# A minibinder against a Uma2 family endonuclease

Let's begin on the surface that the binder covers. It belongs to a Uma2 family endonuclease from Cytophagia, and it runs from a helical stretch, with both hydrophobic and basic side chains, across several strands to an acidic loop.

Here is the target: MKTLTIDRSKEWTVDDFLQLEESSTPCELINGELVMSPAPTPFHQNVSSNLNDFLKAEARKSGGIVFFAPIDLYIDRKNVFQPDLVFISAEKKNIITERGIEGIPDLVVEIISPSNIFTDRNRKKRVYQQIGVREYWIVDPANHTLEIYRHDQADADIPHLHVAKEGEVSSTVLTNLKFNLKEIFTFLD

And here is our starting minibinder, 63 residues long: VEEIHPFVYKDDDGNYYLYIDVFVRDENGKAKSYEFFFEADGKTVIIISYDDNDEQVIETAEL

In silico complex, binder last:
Amino acid sequence: MKTLTIDRSKEWTVDDFLQLEESSTPCELINGELVMSPAPTPFHQNVSSNLNDFLKAEARKSGGIVFFAPIDLYIDRKNVFQPDLVFISAEKKNIITERGIEGIPDLVVEIISPSNIFTDRNRKKRVYQQIGVREYWIVDPANHTLEIYRHDQADADIPHLHVAKEGEVSSTVLTNLKFNLKEIFTFLD
Amino acid sequence: VEEIHPFVYKDDDGNYYLYIDVFVRDENGKAKSYEFFFEADGKTVIIISYDDNDEQVIETAEL
Repeated sequence: MKTLTIDRSKEWTVDDFLQLEESSTPCELINGELVMSPAPTPFHQNVSSNLNDFLKAEARKSGGIVFFAPIDLYIDRKNVFQPDLVFISAEKKNIITERGIEGIPDLVVEIISPSNIFTDRNRKKRVYQQIGVREYWIVDPANHTLEIYRHDQADADIPHLHVAKEGEVSSTVLTNLKFNLKEIFTFLD
Repeated sequence: VEEIHPFVYKDDDGNYYLYIDVFVRDENGKAKSYEFFFEADGKTVIIISYDDNDEQVIETAEL
């Protein structure tokens, strides 16, 4: 079996990314850079799981679907992401393919870890803004915060919602969704 | 300056990192953002903003 040597000094494309053999290490392609991440902590996993419960309950009422990592989001030739959570409305189900998601989801969530702060707060935010994702959620377990950016509006650079520690979270995409932020950060009481 | 959102992180070596989002509006009401990344050495800040073409502008300053 040939072992693929990863050249991190080159610009990567989706064609290069698809030639990678199956790996135990998750990989993303971000503006042509191959980025690998360690496994999430149990706290990160628990935040993801709690949030998934809220999103999934509301998505089902409208015929939509929620996916959670690992799943590939194929954005363009230089960008293949693995978002922590994605919501796809019933109207957009055609973007779901056998290999992953090939199109623009209605809502994307990234849950920050120490290894990906700049990636989630800057690099991915920029890409999601450029492609017009309706809501981009940044969830920060370290600071107990949640931001929602609406990239389909003129004021896309300012978060539509910023909640710290506790407070109501709601969505313009999942219009009946409502929960208190503290509910997703409860862990090992 | 309309809003300032600070975030604090600690890496596995015990170093602290500060990330700050600053949001302003210009005289026409257009939203602008500035991102500040304070490096763990305590001396360097990386400042990120966007020009009129939405291209990223990166500056480095010493404290």

Nothing here comes from a binding experiment: every structure and every outcome is computed.

The binder meets this surface with five strands. Its first strand runs past target N143, its F37 and I48 lie against target F118 in the helical stretch, and its R25 reaches target D155 in the loop. We compare each candidate with the incumbent, the best design so far, from which it is made.

## The first strand and the helical stretch

We start with Y9W. Once this replacement is made, the binder is predicted to grip the target far more loosely than the incumbent does. Binder Y9 nestles against target I117, D140 and A142 and hydrogen-bonds to R121 and D140. With tryptophan, no reliable pose emerges. Its greater bulk and missing hydroxyl are plausible causes, and we keep tyrosine.

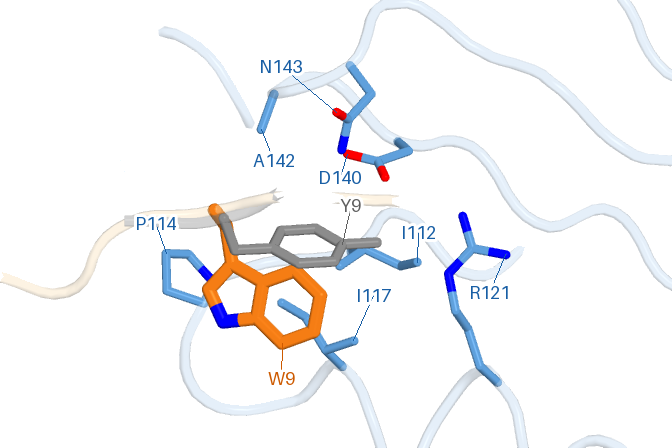
Y9W near target I117, R121, D140 and A142, with the old side chain gray, the new one orange and target residues blue. The close-ups each come from a single predicted structure, whose polar contacts are dashed; the text follows the consensus of the predictions, so the two can differ.

The V8S variant is expected to bind more avidly than the incumbent. Either residue makes a backbone hydrogen bond to target N143, so the local contact doesn't explain the gain. On the second strand, though, binder Y17 and Y19 now meet target I117, and Y19 also meets F118, suggesting that the sheet settles differently. We carry V8S forward.

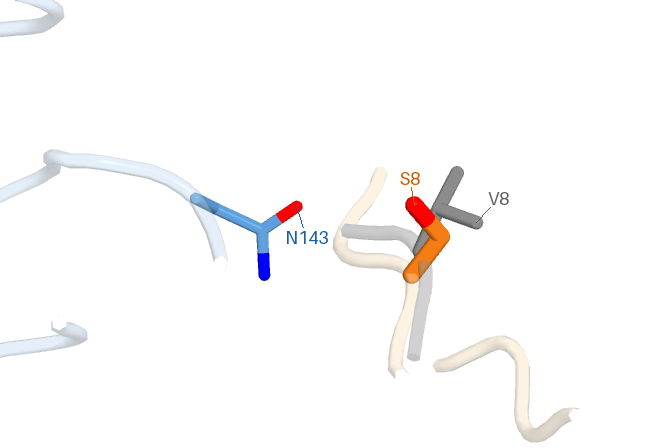
V8S beside target N143.

If you make I48V, on the fourth strand, predicted binding goes up. Valine, one carbon smaller, still rests on target F118, and binder I58 now joins it, perhaps because trimming makes room around the ring. Binder Y50 gains a hydrogen bond to target D157, while Y50 and D54 let go of target R126. The incumbent now carries V8S+I48V.

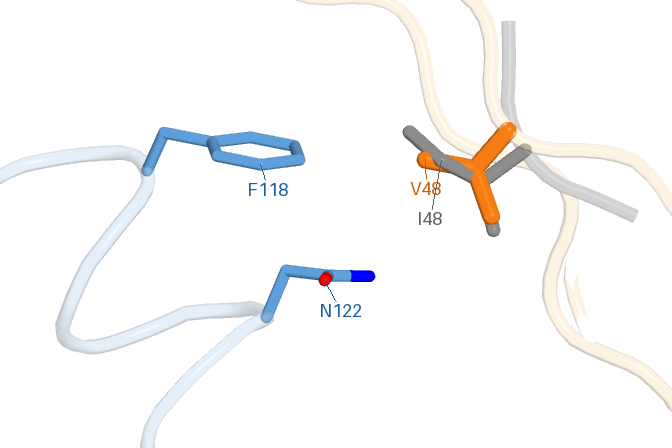
I48V with target F118 and N122.

## Charged and polar groups around the interface

For S33R, on the third strand, the affinity forecast is a steep decline from the incumbent. Serine lies against target D157. Arginine reaches instead to the backbone of target R121 and presses against K125. That brings positive charges together, which probably costs more than the new backbone hydrogen bond repays. Serine stays.

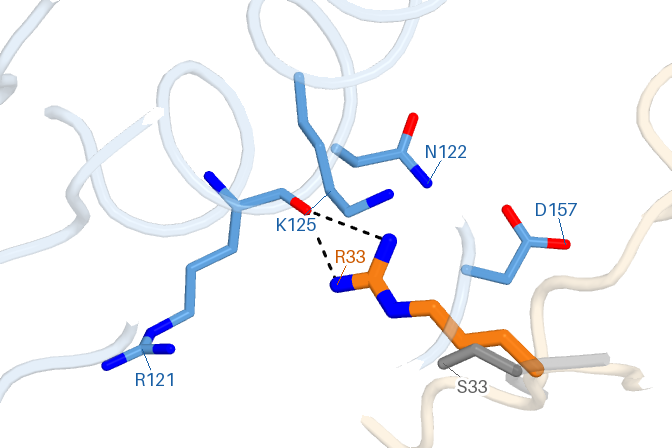
S33R among target R121, N122, K125 and D157.

Once E3Q is made, the modelled grip is far looser than the incumbent's. This first-strand glutamate has no lasting target contact, and glutamine only grazes target I158 and P159. Elsewhere, binder D11, Y17 and Y19 lose their hold on target P114, I117 and F118, respectively. The local contacts don't tell us why, and we retain glutamate.

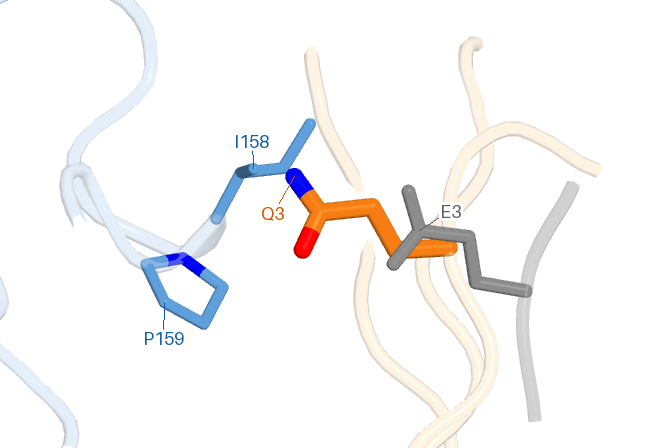
E3Q near target I158 and P159.

The Y9H+A31R variant is predicted to bind much less avidly than the incumbent. Histidine keeps tyrosine's hydrogen bond to target D140 but lacks the one to R121. At binder position 31, arginine still touches target I158 but gives up D155, and binder R25 loses its salt bridge to that aspartate. Either replacement could be responsible, and neither goes forward.

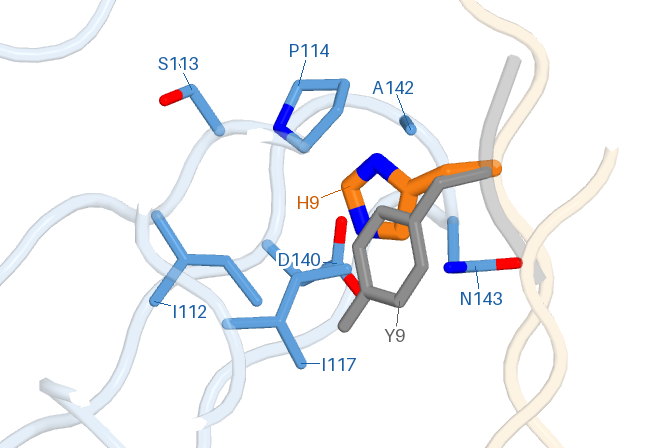
Y9H with target I112, P114, I117, D140 and A142.

If you make E35Q, on the third strand, computed binding drops sharply. Glutamine preserves the contacts with target N122 and adds a hydrogen bond to the backbone of R121, but a neutral amide cannot keep the salt bridge to K125. Together with S33R, this suggests that the basic patch resists a more positive partner. We keep glutamate.

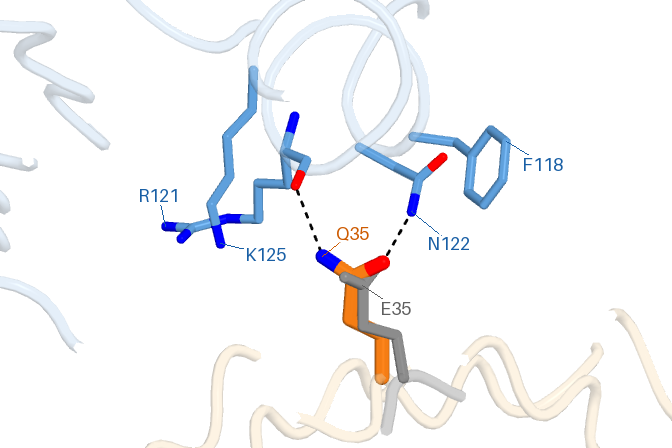
E35Q facing target R121, N122 and K125.

## The second strand and the fifth

For F23R+E59K, the affinity forecast is an improvement over the incumbent. Binder F23 lies on target I158 and P159. Arginine preserves that packing and adds a salt bridge to target E147 and a hydrogen bond to H162, as its long chain and charged tip allow. Position 59, on the fifth strand, makes no persistent contact before or after. The contacts point toward R23, but no candidate separates the two replacements. Both join the incumbent.

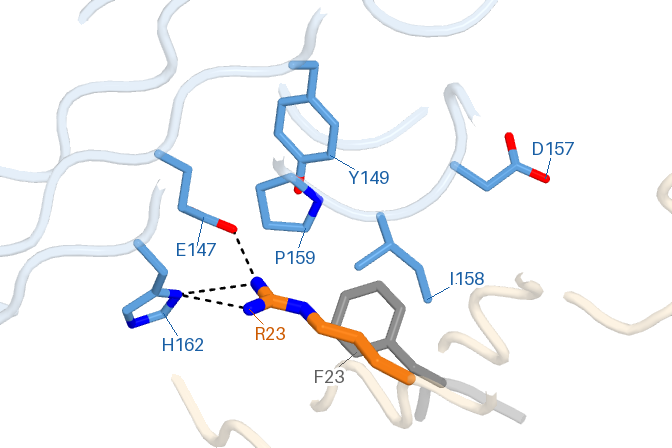
F23R with target E147, I158, P159 and H162.

Once Q56A is made, we expect a far weaker grip than the incumbent's. This fifth-strand glutamine hydrogen-bonds to target N122 and R126. Alanine still touches R126 but makes neither bond, and binder I58 slips off target F118. The amide seems to secure this edge of the sheet, and it stays.

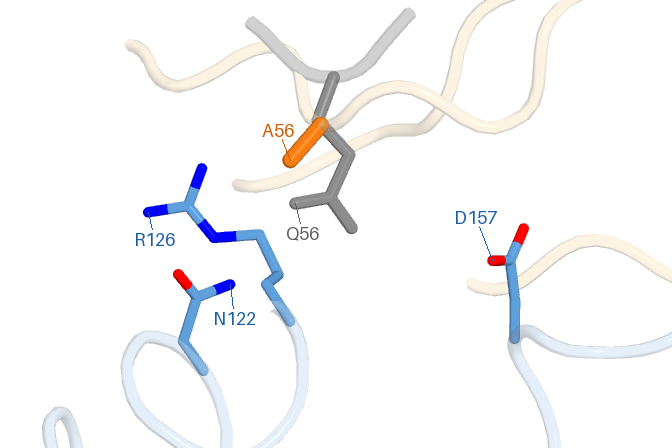
Q56A near target N122, R126 and D157.

The Y19E variant is computed to bind far less avidly than the incumbent. Binder Y19 covers target I117 and R121 from the second strand. You might imagine glutamate pairing with that arginine, but the complex cannot be modelled with confidence. Losing the broad aromatic surface beside a hydrophobic residue may be the problem. We retain tyrosine.

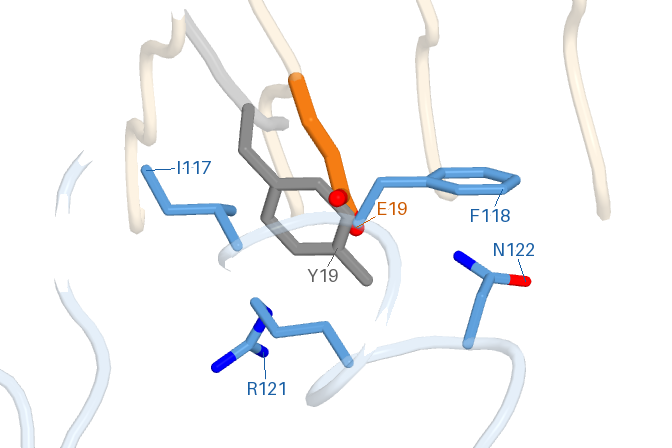
Y19E facing target I117, F118 and R121.

## The acidic loop and the edges of the sheet

If you make A31H, predicted binding goes down. Alanine touches target I158 and makes a backbone hydrogen bond to D155. Histidine keeps both and adds further hydrogen bonding and packing with D155. The contacts leave the decline unexplained, a reminder that extra contact need not help. Alanine remains.

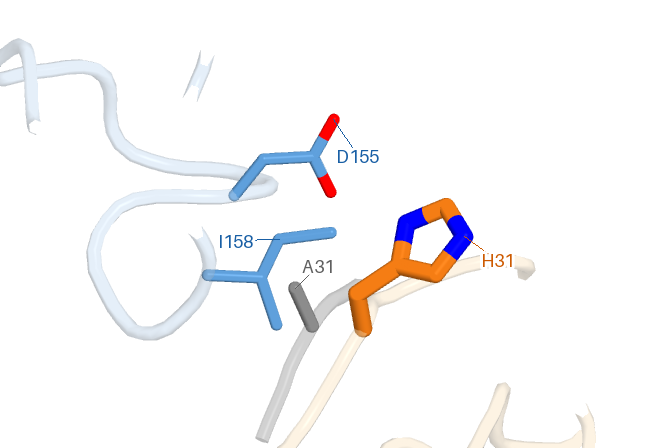
A31H beside target D155 and I158.

For Y19K+Q56F, predicted affinity falls far below the incumbent's. No dependable pose is available, so we reason from the old contacts. Lysine would put a positive charge where tyrosine meets target I117 and R121, and phenylalanine cannot reproduce glutamine's hydrogen bonds to target N122 and R126. We can't divide the blame, and we keep neither.

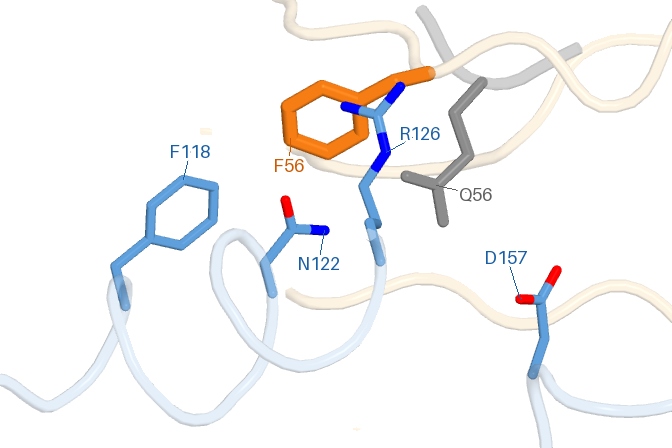
Q56F, with the variant laid onto the earlier design's pose, near target F118, N122, R126 and D157.

Once Q56M is made, the binder is predicted to hold on much more loosely than the incumbent does. Methionine has roughly glutamine's reach but no amide to offer target N122 and R126, and the binder's placement becomes uncertain. Taken with alanine and phenylalanine, this suggests that the position needs hydrogen bonding more than bulk. Glutamine stays.

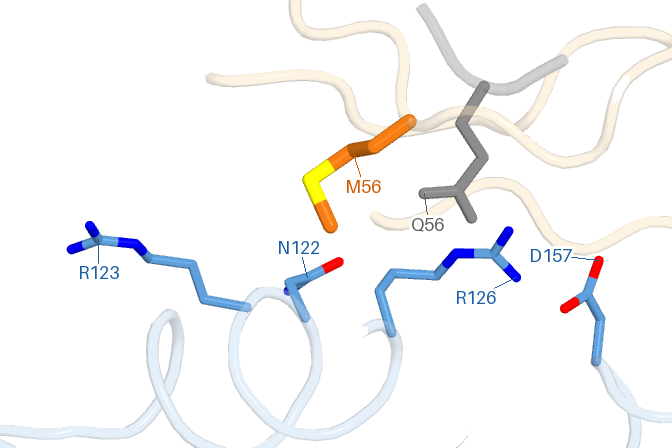
Q56M with target N122, R123, R126 and D157.

The S8Q+Y17V variant is expected to bind less avidly than the incumbent. Position 8 keeps its backbone bond to target N143, while valine only brushes target I117, where tyrosine rests its larger side chain. Binder Y9 and E35 also lose hydrogen bonds to target R121 and N122, respectively. Thinner cover over I117 is a plausible cause, though S8Q may contribute. We set both aside.

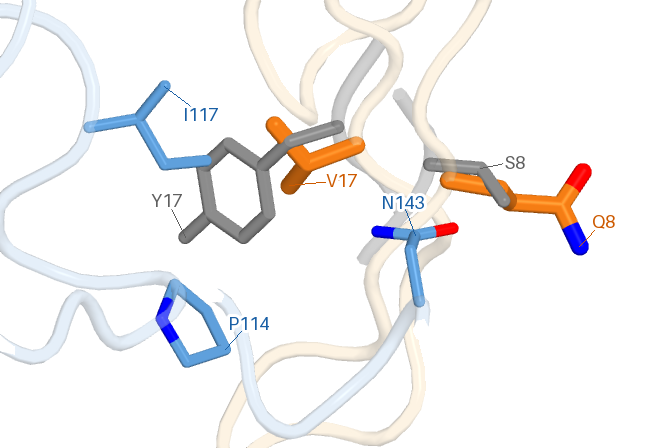
S8Q+Y17V with target P114, I117 and N143.

If you make R25K, on the second strand, modelled binding goes down steeply. The charge is unchanged, yet arginine's salt bridge to target D155 disappears and lysine finds no stable partner. Here too, binder Y9 and E35 lose their bonds to target R121 and N122. Arginine's longer reach and forked tip probably suit this aspartate, and we keep it.

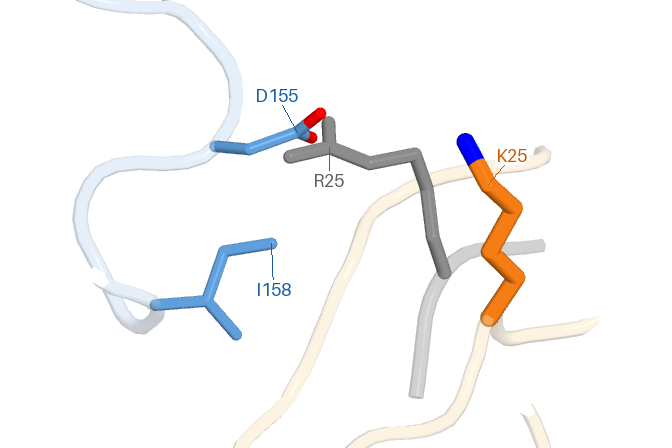
R25K near target D155 and I158.

## The interface as a whole

The best design carries V8S+F23R+I48V+E59K. It is predicted to bind far better than the starting design, and its interface is modelled with confidence.

Here is its sequence: VEEIHPFSYKDDDGNYYLYIDVRVRDENGKAKSYEFFFEADGKTVIIVSYDDNDEQVIKTAEL

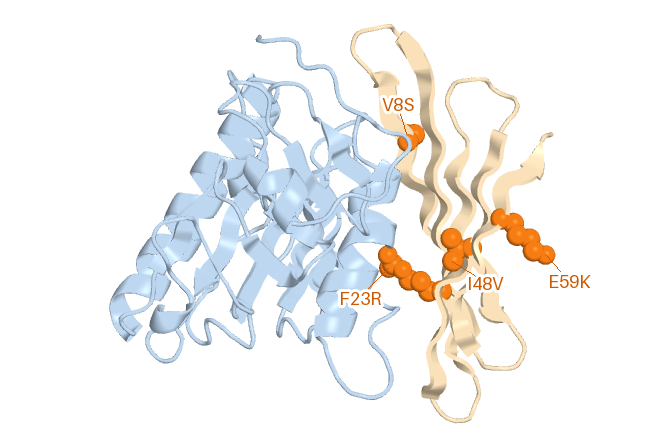
The whole final complex, with the target pale blue, the binder pale orange and the side chains that differ from the start as orange spheres.

So what does this target want? Around target I117, the predictions favor tyrosines: binder Y9, hydrogen-bonded to target R121 and D140, along with Y19 and, less certainly, Y17. Over target F118 they favor a hydrophobic cluster of binder F37, I46, V48 and I58, with valine preferred to isoleucine at 48. At binder position 8, serine beats valine, although the contact runs through the backbone.

Toward the acidic side, they favor binder R25 for target D155, a small alanine at 31, and probably R23 for target E147, remembering that it arrives together with K59. Facing target N122 and its basic neighbours, they favor glutamate at binder position 35 and glutamine at 56.

The predictions argue against exchanging those tyrosines, putting positive charge beside target K125, making binder position 56 nonpolar, or enlarging position 31. They also warn against assuming that a conservative replacement is harmless: R25K, E35Q and even E3Q, which starts with no lasting target contact, all carry a large predicted cost.